# Nanobody mutations at the Gp65 interface

The target was Gp65 from Ormenosvirus.

Target sequence: MISQRAQVQSIDAQIRQLKKAIKHSETIEGANLYKLEEVHFMKRSLRTALETRQQIRQIQNGGFGYNV

Starting nanobody, numbered sequentially along the chain: EVQLVESGGGLVQAGGSLRLSCVASGITIELNFIAWYRQPPGNERDWVATIFNDETKYADSVKGRFTVSRDNAKNTLYLQMNSLEPEDTATYYCWDAFNRIWGQGTLVTVSS

Folding the sequences together gives this model.
Amino acid sequence: MISQRAQVQSIDAQIRQLKKAIKHSETIEGANLYKLEEVHFMKRSLRTALETRQQIRQIQNGGFGYNV
Amino acid sequence: EVQLVESGGGLVQAGGSLRLSCVASGITIELNFIAWYRQPPGNERDWVATIFNDETKYADSVKGRFTVSRDNAKNTLYLQMNSLEPEDTATYYCWDAFNRIWGQGTLVTVSS
């Protein structure tokens, strides 16, 4: 139903928002807003989103597996 | 504009249960990094639970007693609190980490 281009655009938006929130958590102001546990969850979520985007891009570029 | 409105707080006996709601407008809860925080009287605001992409994480102090759920059709986040203890007494807040928006809070008082 959703195209691979639309999936990449959606995951890109999530990655941007996660990076922005993580960067803010490292400022003095953000350190008062985010607990360490939430920051750890954001960082793990970012790692997962990056891996997912890479998998989607490999499908777009190679079709079946990595042989094209 | 983004708004988060909490409700469902009240007075409850120790061992009891309570369900909080966080209704969002101006954002889609499903697409955001949404958390419950609480602030005990005279103390700092403390993290309770967060949901993102259907994955939920909980503070150790509430694991097994509290459950977060989401109703996407109502754009509402829930916090089911069971086996409540007096130390759970706090104002509970909904927080959107992406937009950096807090709700106004709902007070939960657990009597012994």
């Amino acid at each position: 139903m959703i195209s691979q281009r639309a999936q990449v655009q959606s995951i890109d938006a999530q990655i941007r928002q996660l990076k922005k929130a993580i960067k803010h958590s490292e400022t003095i102001e953000g350190a008062n807003l985010y607990k360490l546990e939430e920051v750890h969850f954001m960082k793990r979520s970012l790692r997962t989103a990056l891996e997912t985007r890479q998998q989607i891009r490999q499908i777009q570029n190679g079709g079946f597996g990595y042989n094209v | 504009e983004v708004q988060l409105v909490e409700s469902g707080g009240g007075l409850v006996q120790a061992g009891g249960s309570l369900r909080l709601s966080c209704v969002a407008s101006g954002i889609t809860i499903e697409l955001n990094f949404i958390a419950w925080y609480r602030q005990p009287p005279g103390n700092e605001r403390d993290w309770v639970a967060t949901i993102f992409n259907d994955e939920t994480k909980y503070a150790d102090s509430v694991k097994g007693r509290f459950t977060v759920s989401r109703d996407n059709a109502k754009n509402t986040l829930y916090l089911q609190m069971n086996s409540l203890e007096p130390e759970d007494t706090a104002t509970y807040y909904c927080w959107d980490a992406f937009n950096r928006i807090w709700g106004q809070g709902t007070l939960v008082t657990v009597s012994s």

All structures and binding outcomes here came from a prediction model, not from measurement.

## The CDR loops around target Phe41 and His24

The first trial, K57W+R100T, was a far poorer predicted binder than the starting design, which remained the baseline. Binder Lys57 had packed against target Phe41, close to the like-charged Arg44, while binder Arg100 had touched and hydrogen-bonded to target His24. Tryptophan removed the charge but added bulk, and threonine probably lacked arginine's reach. The variant could not be placed reliably, leaving its contacts unknown.

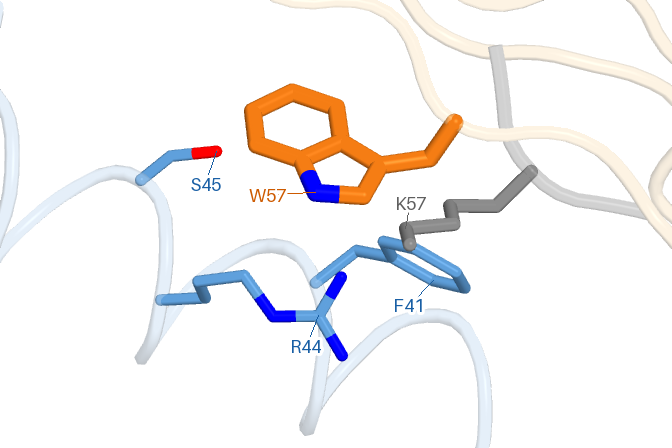
K57W beside target Phe41, Arg44 and Ser45, with the old side chain gray, the new one orange and target residues blue. Here and below, any dashes link polar atoms that lie close in one sampled model; the discussion ignores those that don't recur across predictions.

F33V+A35E+T50R+K57L came out far behind in the prediction. Binder Phe33 had covered target Leu18, Glu38, Phe41 and Met42, and binder Thr50 and Lys57 had also leaned on that Phe41. No dependable complex emerged. Valine may have covered too little of this largely hydrophobic patch, and binder Glu35 may have repelled target Glu38.

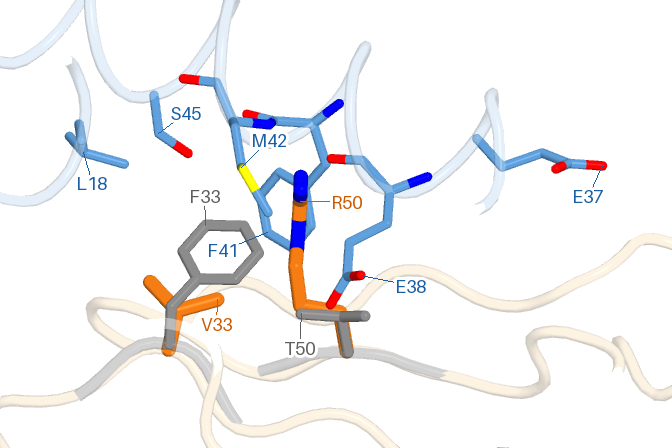
F33V and T50R, overlaid on the baseline pose, near target Leu18, Glu38, Phe41 and Met42.

N53K+K57W+F98Q+R100L was much less likely to bind, by the model. It replaced binder Asn53 and Arg100, hydrogen-bond partners of target Gln14 and His24, along with binder Phe98, which had rested on target Gln17 and Leu18. With the pose unresolved, no single mutation could be blamed.

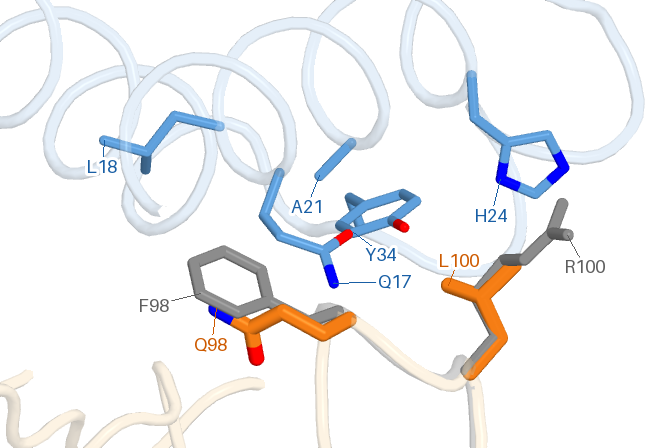
R100L and F98Q, overlaid on the baseline pose, near target Gln17, Leu18 and His24.

F52L+K57L was a poorer predicted binder. The binder's Phe52 ring had spanned target Gln14, Leu18, Phe41 and Ser45. Leucine is hydrophobic too, but smaller and not flat, so it may have covered that surface less well. The pose was uncertain, and the change at binder position 57 could also have mattered.

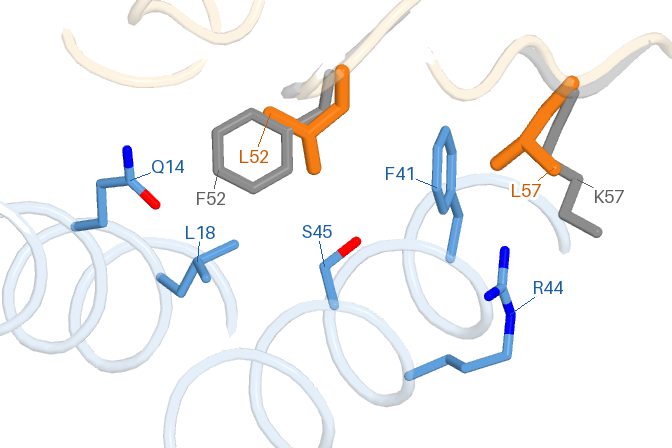
F52L and K57L, overlaid on the baseline pose, near target Gln14, Leu18, Phe41 and Arg44.

With F33Y+A35T+I51V+F98Y, the prediction fell far behind. Both binder rings survived, but each gained a hydroxyl, which is costly to bury without a partner. Binder Ala35 had only grazed target Glu38, and binder Ile51 had made no lasting contact. The model offered no trustworthy pose to test that explanation.

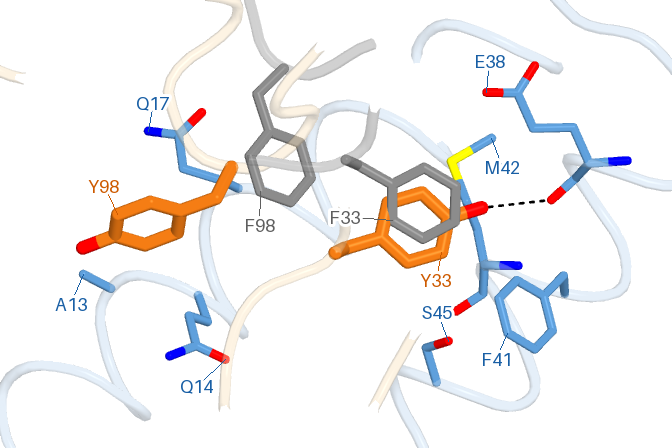
F33Y and F98Y near target Gln14, Gln17, Glu38, Phe41 and Met42.

T50V+R100G made a far poorer predicted binder, with no clear placement. Valine kept the shape of binder Thr50, beside target Phe41, but lacked its hydroxyl. Glycine removed the side chain that had met target His24 and may have loosened CDR3.

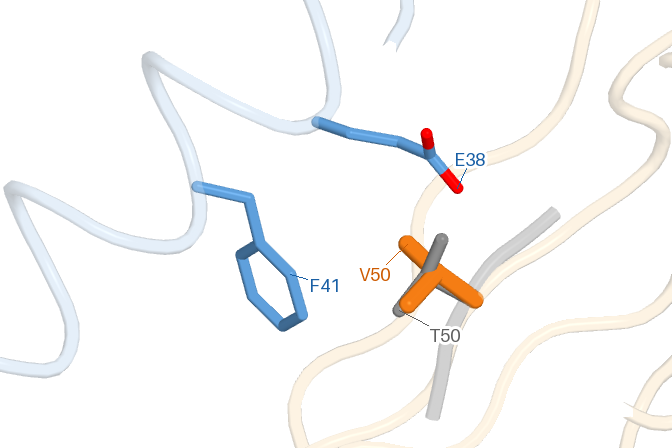
T50V beside target Glu38 and Phe41.

The model rated F52K+N53G+F98S+R100Y much less likely to bind. Both binder rings touching target Leu18 gave way to polar residues, and the binder's hydrogen-bond partners for target Gln14 and His24 were replaced. Lost hydrophobic cover was a plausible cause, though the binding mode was undetermined.

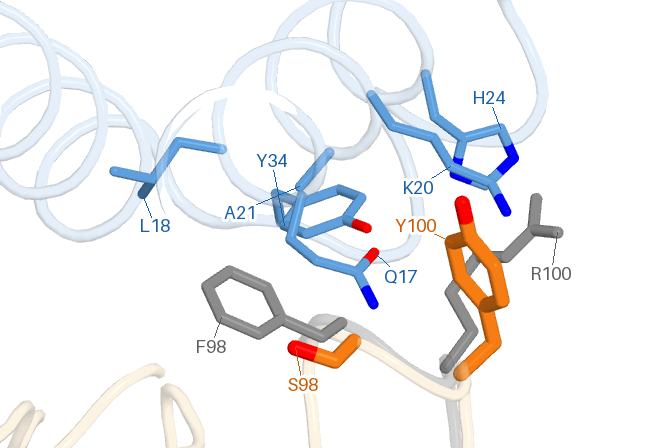
R100Y and F98S, overlaid on the baseline pose, near target Gln17, Leu18 and His24.

F33T+I51F also came out far behind, lacking a credible pose. Threonine probably could not replace the binder's ring against target Phe41 and Met42. Binder position 51 had not engaged the target, but a bulky phenylalanine there could have disturbed CDR2.

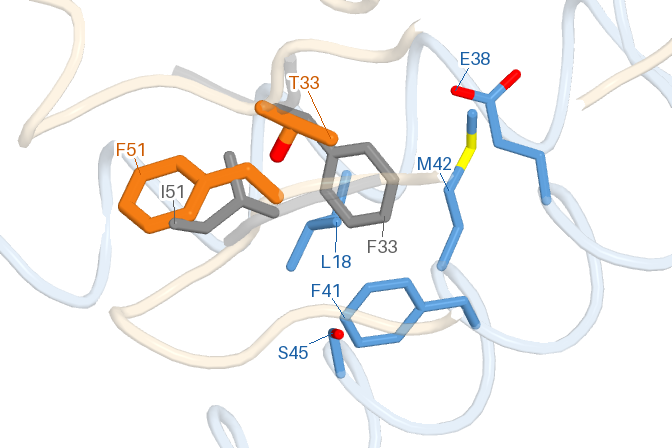
F33T and I51F, overlaid on the baseline pose, near target Leu18, Phe41 and Met42.

L31N+I34M+N53G+D54G was a poorer predicted binder. Of these binder residues, only Asn53 had held a steady contact, its hydrogen bond to target Gln14. Two adjacent glycines may also have made CDR2 too flexible, though the model settled on no pose.

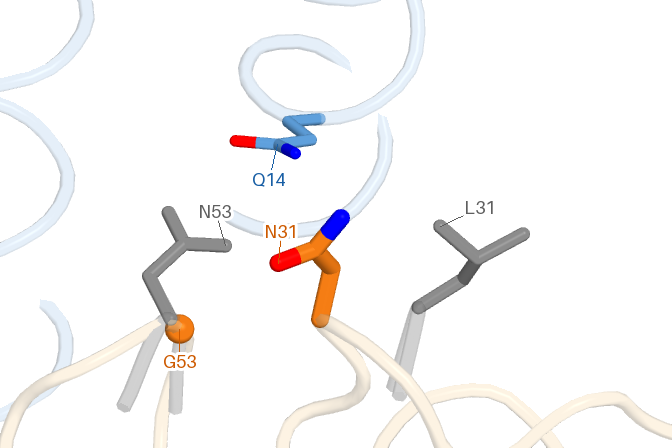
L31N and N53G, overlaid on the baseline pose, with target Gln14.

T50V+F52R+E55K+F98Y was far less likely to bind, by the model. Binder Glu55 had packed against target Phe41 and formed a salt bridge with target Arg44. Positive charges at binder positions 52 and 55 could have repelled that arginine, but the geometry was too uncertain to tell. The starting design was still the baseline.

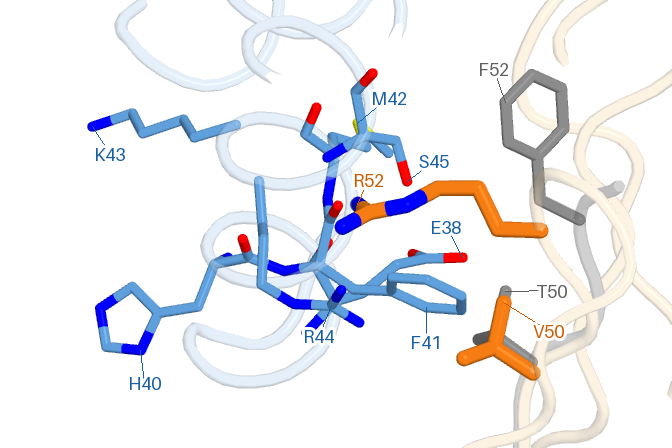
F52R and T50V, overlaid on the baseline pose, near target Glu38, Phe41 and Arg44.

## The helix face around target Gln17

F98T came out ahead in the prediction and became the baseline. Where binder Phe98 had rested on target Gln17 and Leu18, threonine packed against Gln17 and Lys20 and hydrogen-bonded to the Gln17 backbone. Contacts shifted elsewhere too: binder Tyr37 moved from target Lys35 to Leu33, and binder Trp47 gained a hydrogen bond to target Glu38. The binder's hydrogen bonds from Ala97 to target Tyr34 and Arg100 to target His24 disappeared, so the gain may have reflected a broader reseating.

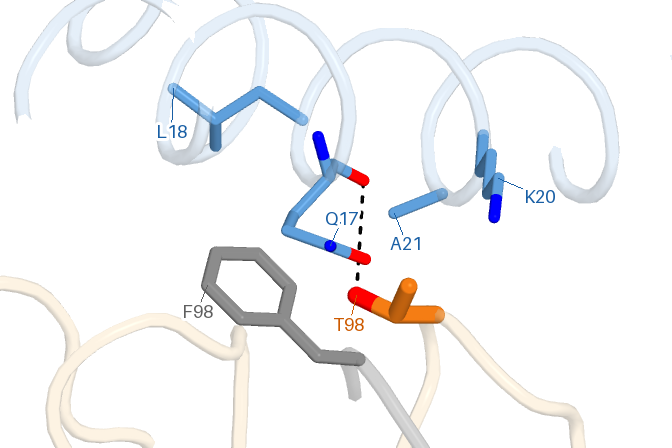
F98T beside target Gln17, Leu18, Lys20 and Ala21.

L31N+T98A was a better predicted binder still, and was carried forward. Binder Leu31 had only brushed the helix, whereas asparagine hydrogen-bonded to target Ser10 and Gln14, an amide suiting those polar side chains. Binder Ala98 gave up threonine's hydrogen bond but stayed against target Gln17 and Lys20, and binder Ala97 now touched target Ala21. The two mutations' shares could not be separated.

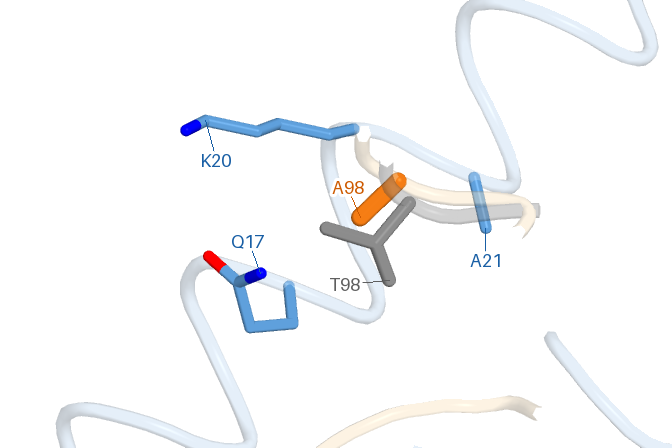
T98A beside target Gln17, Lys20 and Ala21.

N53K+E55P+Y58K+N99D came out far behind this baseline, with no reliable complex. Binder Asn53, Tyr58 and Asn99 had made only glancing contacts, but binder Glu55 had paired with target Arg44. Proline could not form that salt bridge and may have distorted CDR2.

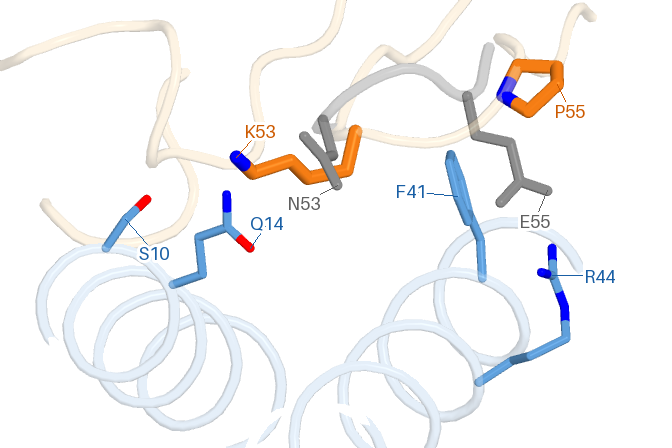
N53K and E55P, overlaid on the baseline pose, near target Gln14, Phe41 and Arg44.

A98F alone was a much poorer predicted binder and was not kept. The restored ring reached target Gln17, Leu18 and Ala21, while alanine had touched Gln17 and Lys20. Meanwhile, binder Asn31 lost its hold on target Gln14, and binder Asn32 stopped packing against target Gln17. In this background the ring seemed to unsettle CDR1, at a cost that new contacts, including binder Asn53's hydrogen bond to target Gln14, did not repay.

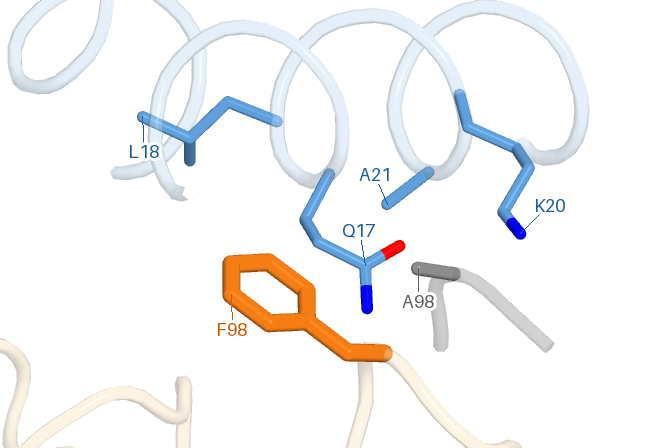
A98F beside target Gln17, Leu18, Lys20 and Ala21.

## The surface around target Tyr34, Glu38 and Phe41

N32M+T50I+F52A+N99R was far less likely to bind, by the model. Of the four target residues that binder Phe52 had covered, alanine kept only Phe41. Binder Met32 lost asparagine's hydrogen bond to target Gln17, and binder Asn31 and Trp47 lost theirs to target Gln14 and Glu38. Binder Ile50 added packing against target Glu38 and binder Arg99 bonded to target Gln17, but apparently these did not compensate. The baseline was unchanged.

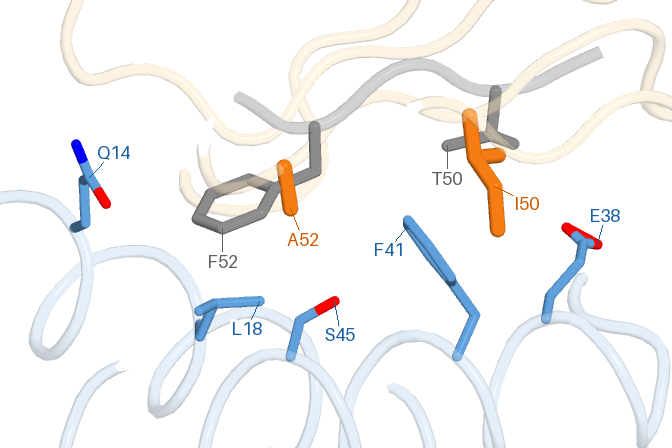
F52A and T50I near target Gln14, Leu18, Glu38 and Phe41.

I34M+A35L+K57R+A98F came out ahead in the prediction and became the baseline. Binder Lys57 had sat near the like-charged target Arg44; arginine kept the packing against target Phe41 and formed a salt bridge with target Glu38. Binder Leu35 reached target Tyr34, which alanine had not, while binder Met34 made no steady contact. Binder Phe98 again covered target Gln17, Leu18 and Ala21, and the same CDR1 contacts vanished. Since A98F alone had fared badly, the other mutations, individually or together, evidently offset its cost or changed how it fitted.

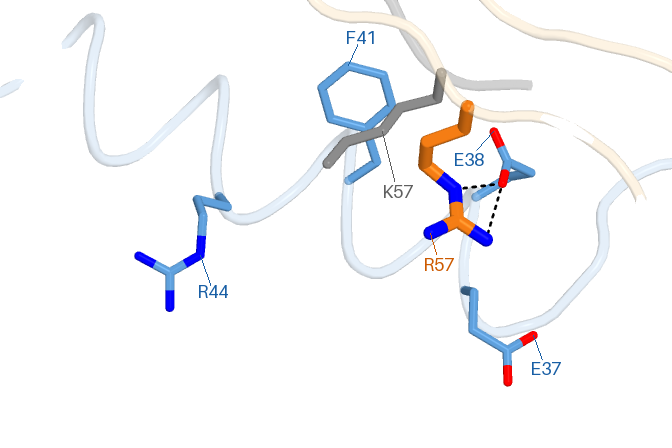
K57R among target Glu37, Glu38, Phe41 and Arg44.

## The whole interface

That variant was the best overall. It carried L31N+I34M+A35L+K57R relative to the start and was a far better predicted binder, with a confidently modelled interface.

Final sequence: EVQLVESGGGLVQAGGSLRLSCVASGITIENNFMLWYRQPPGNERDWVATIFNDETRYADSVKGRFTVSRDNAKNTLYLQMNSLEPEDTATYYCWDAFNRIWGQGTLVTVSS

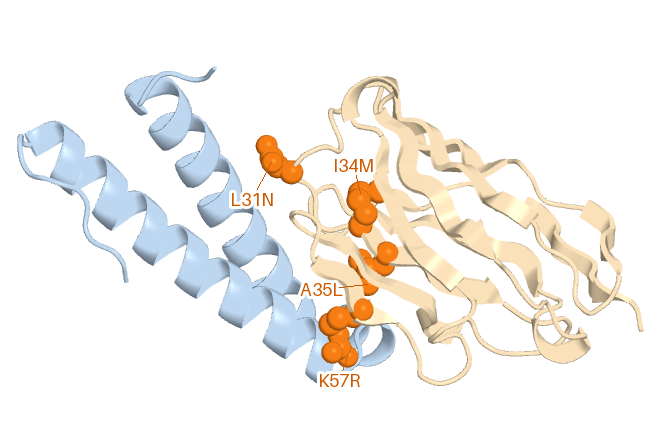
The final complex, with the target pale blue, the binder pale orange and side chains differing from the start as orange spheres.

The predictions favored aromatic cover for the target's hydrophobic patch: binder Phe33 against target Phe41 and Met42, and binder Phe52 across target Gln14, Leu18, Phe41 and Ser45. Target Glu38 suited polar partners, a salt bridge from binder Arg57 and a hydrogen bond from binder Thr50. Large, mostly hydrophobic binder residues met target Leu33 (Tyr37, Trp95, Trp102) and Tyr34 (Leu35, Trp95), while binder Trp47 lay against target Lys35 and Glu38.

Binder position 98 depended on context: threonine or alanine did well against target Gln17 and Lys20, and phenylalanine worked in the final combination. The predictions argued against replacing the binder's Phe33, Phe52, Glu55 or Arg100, or putting tryptophan or leucine at its position 57, although all of those changes were tested only alongside other mutations.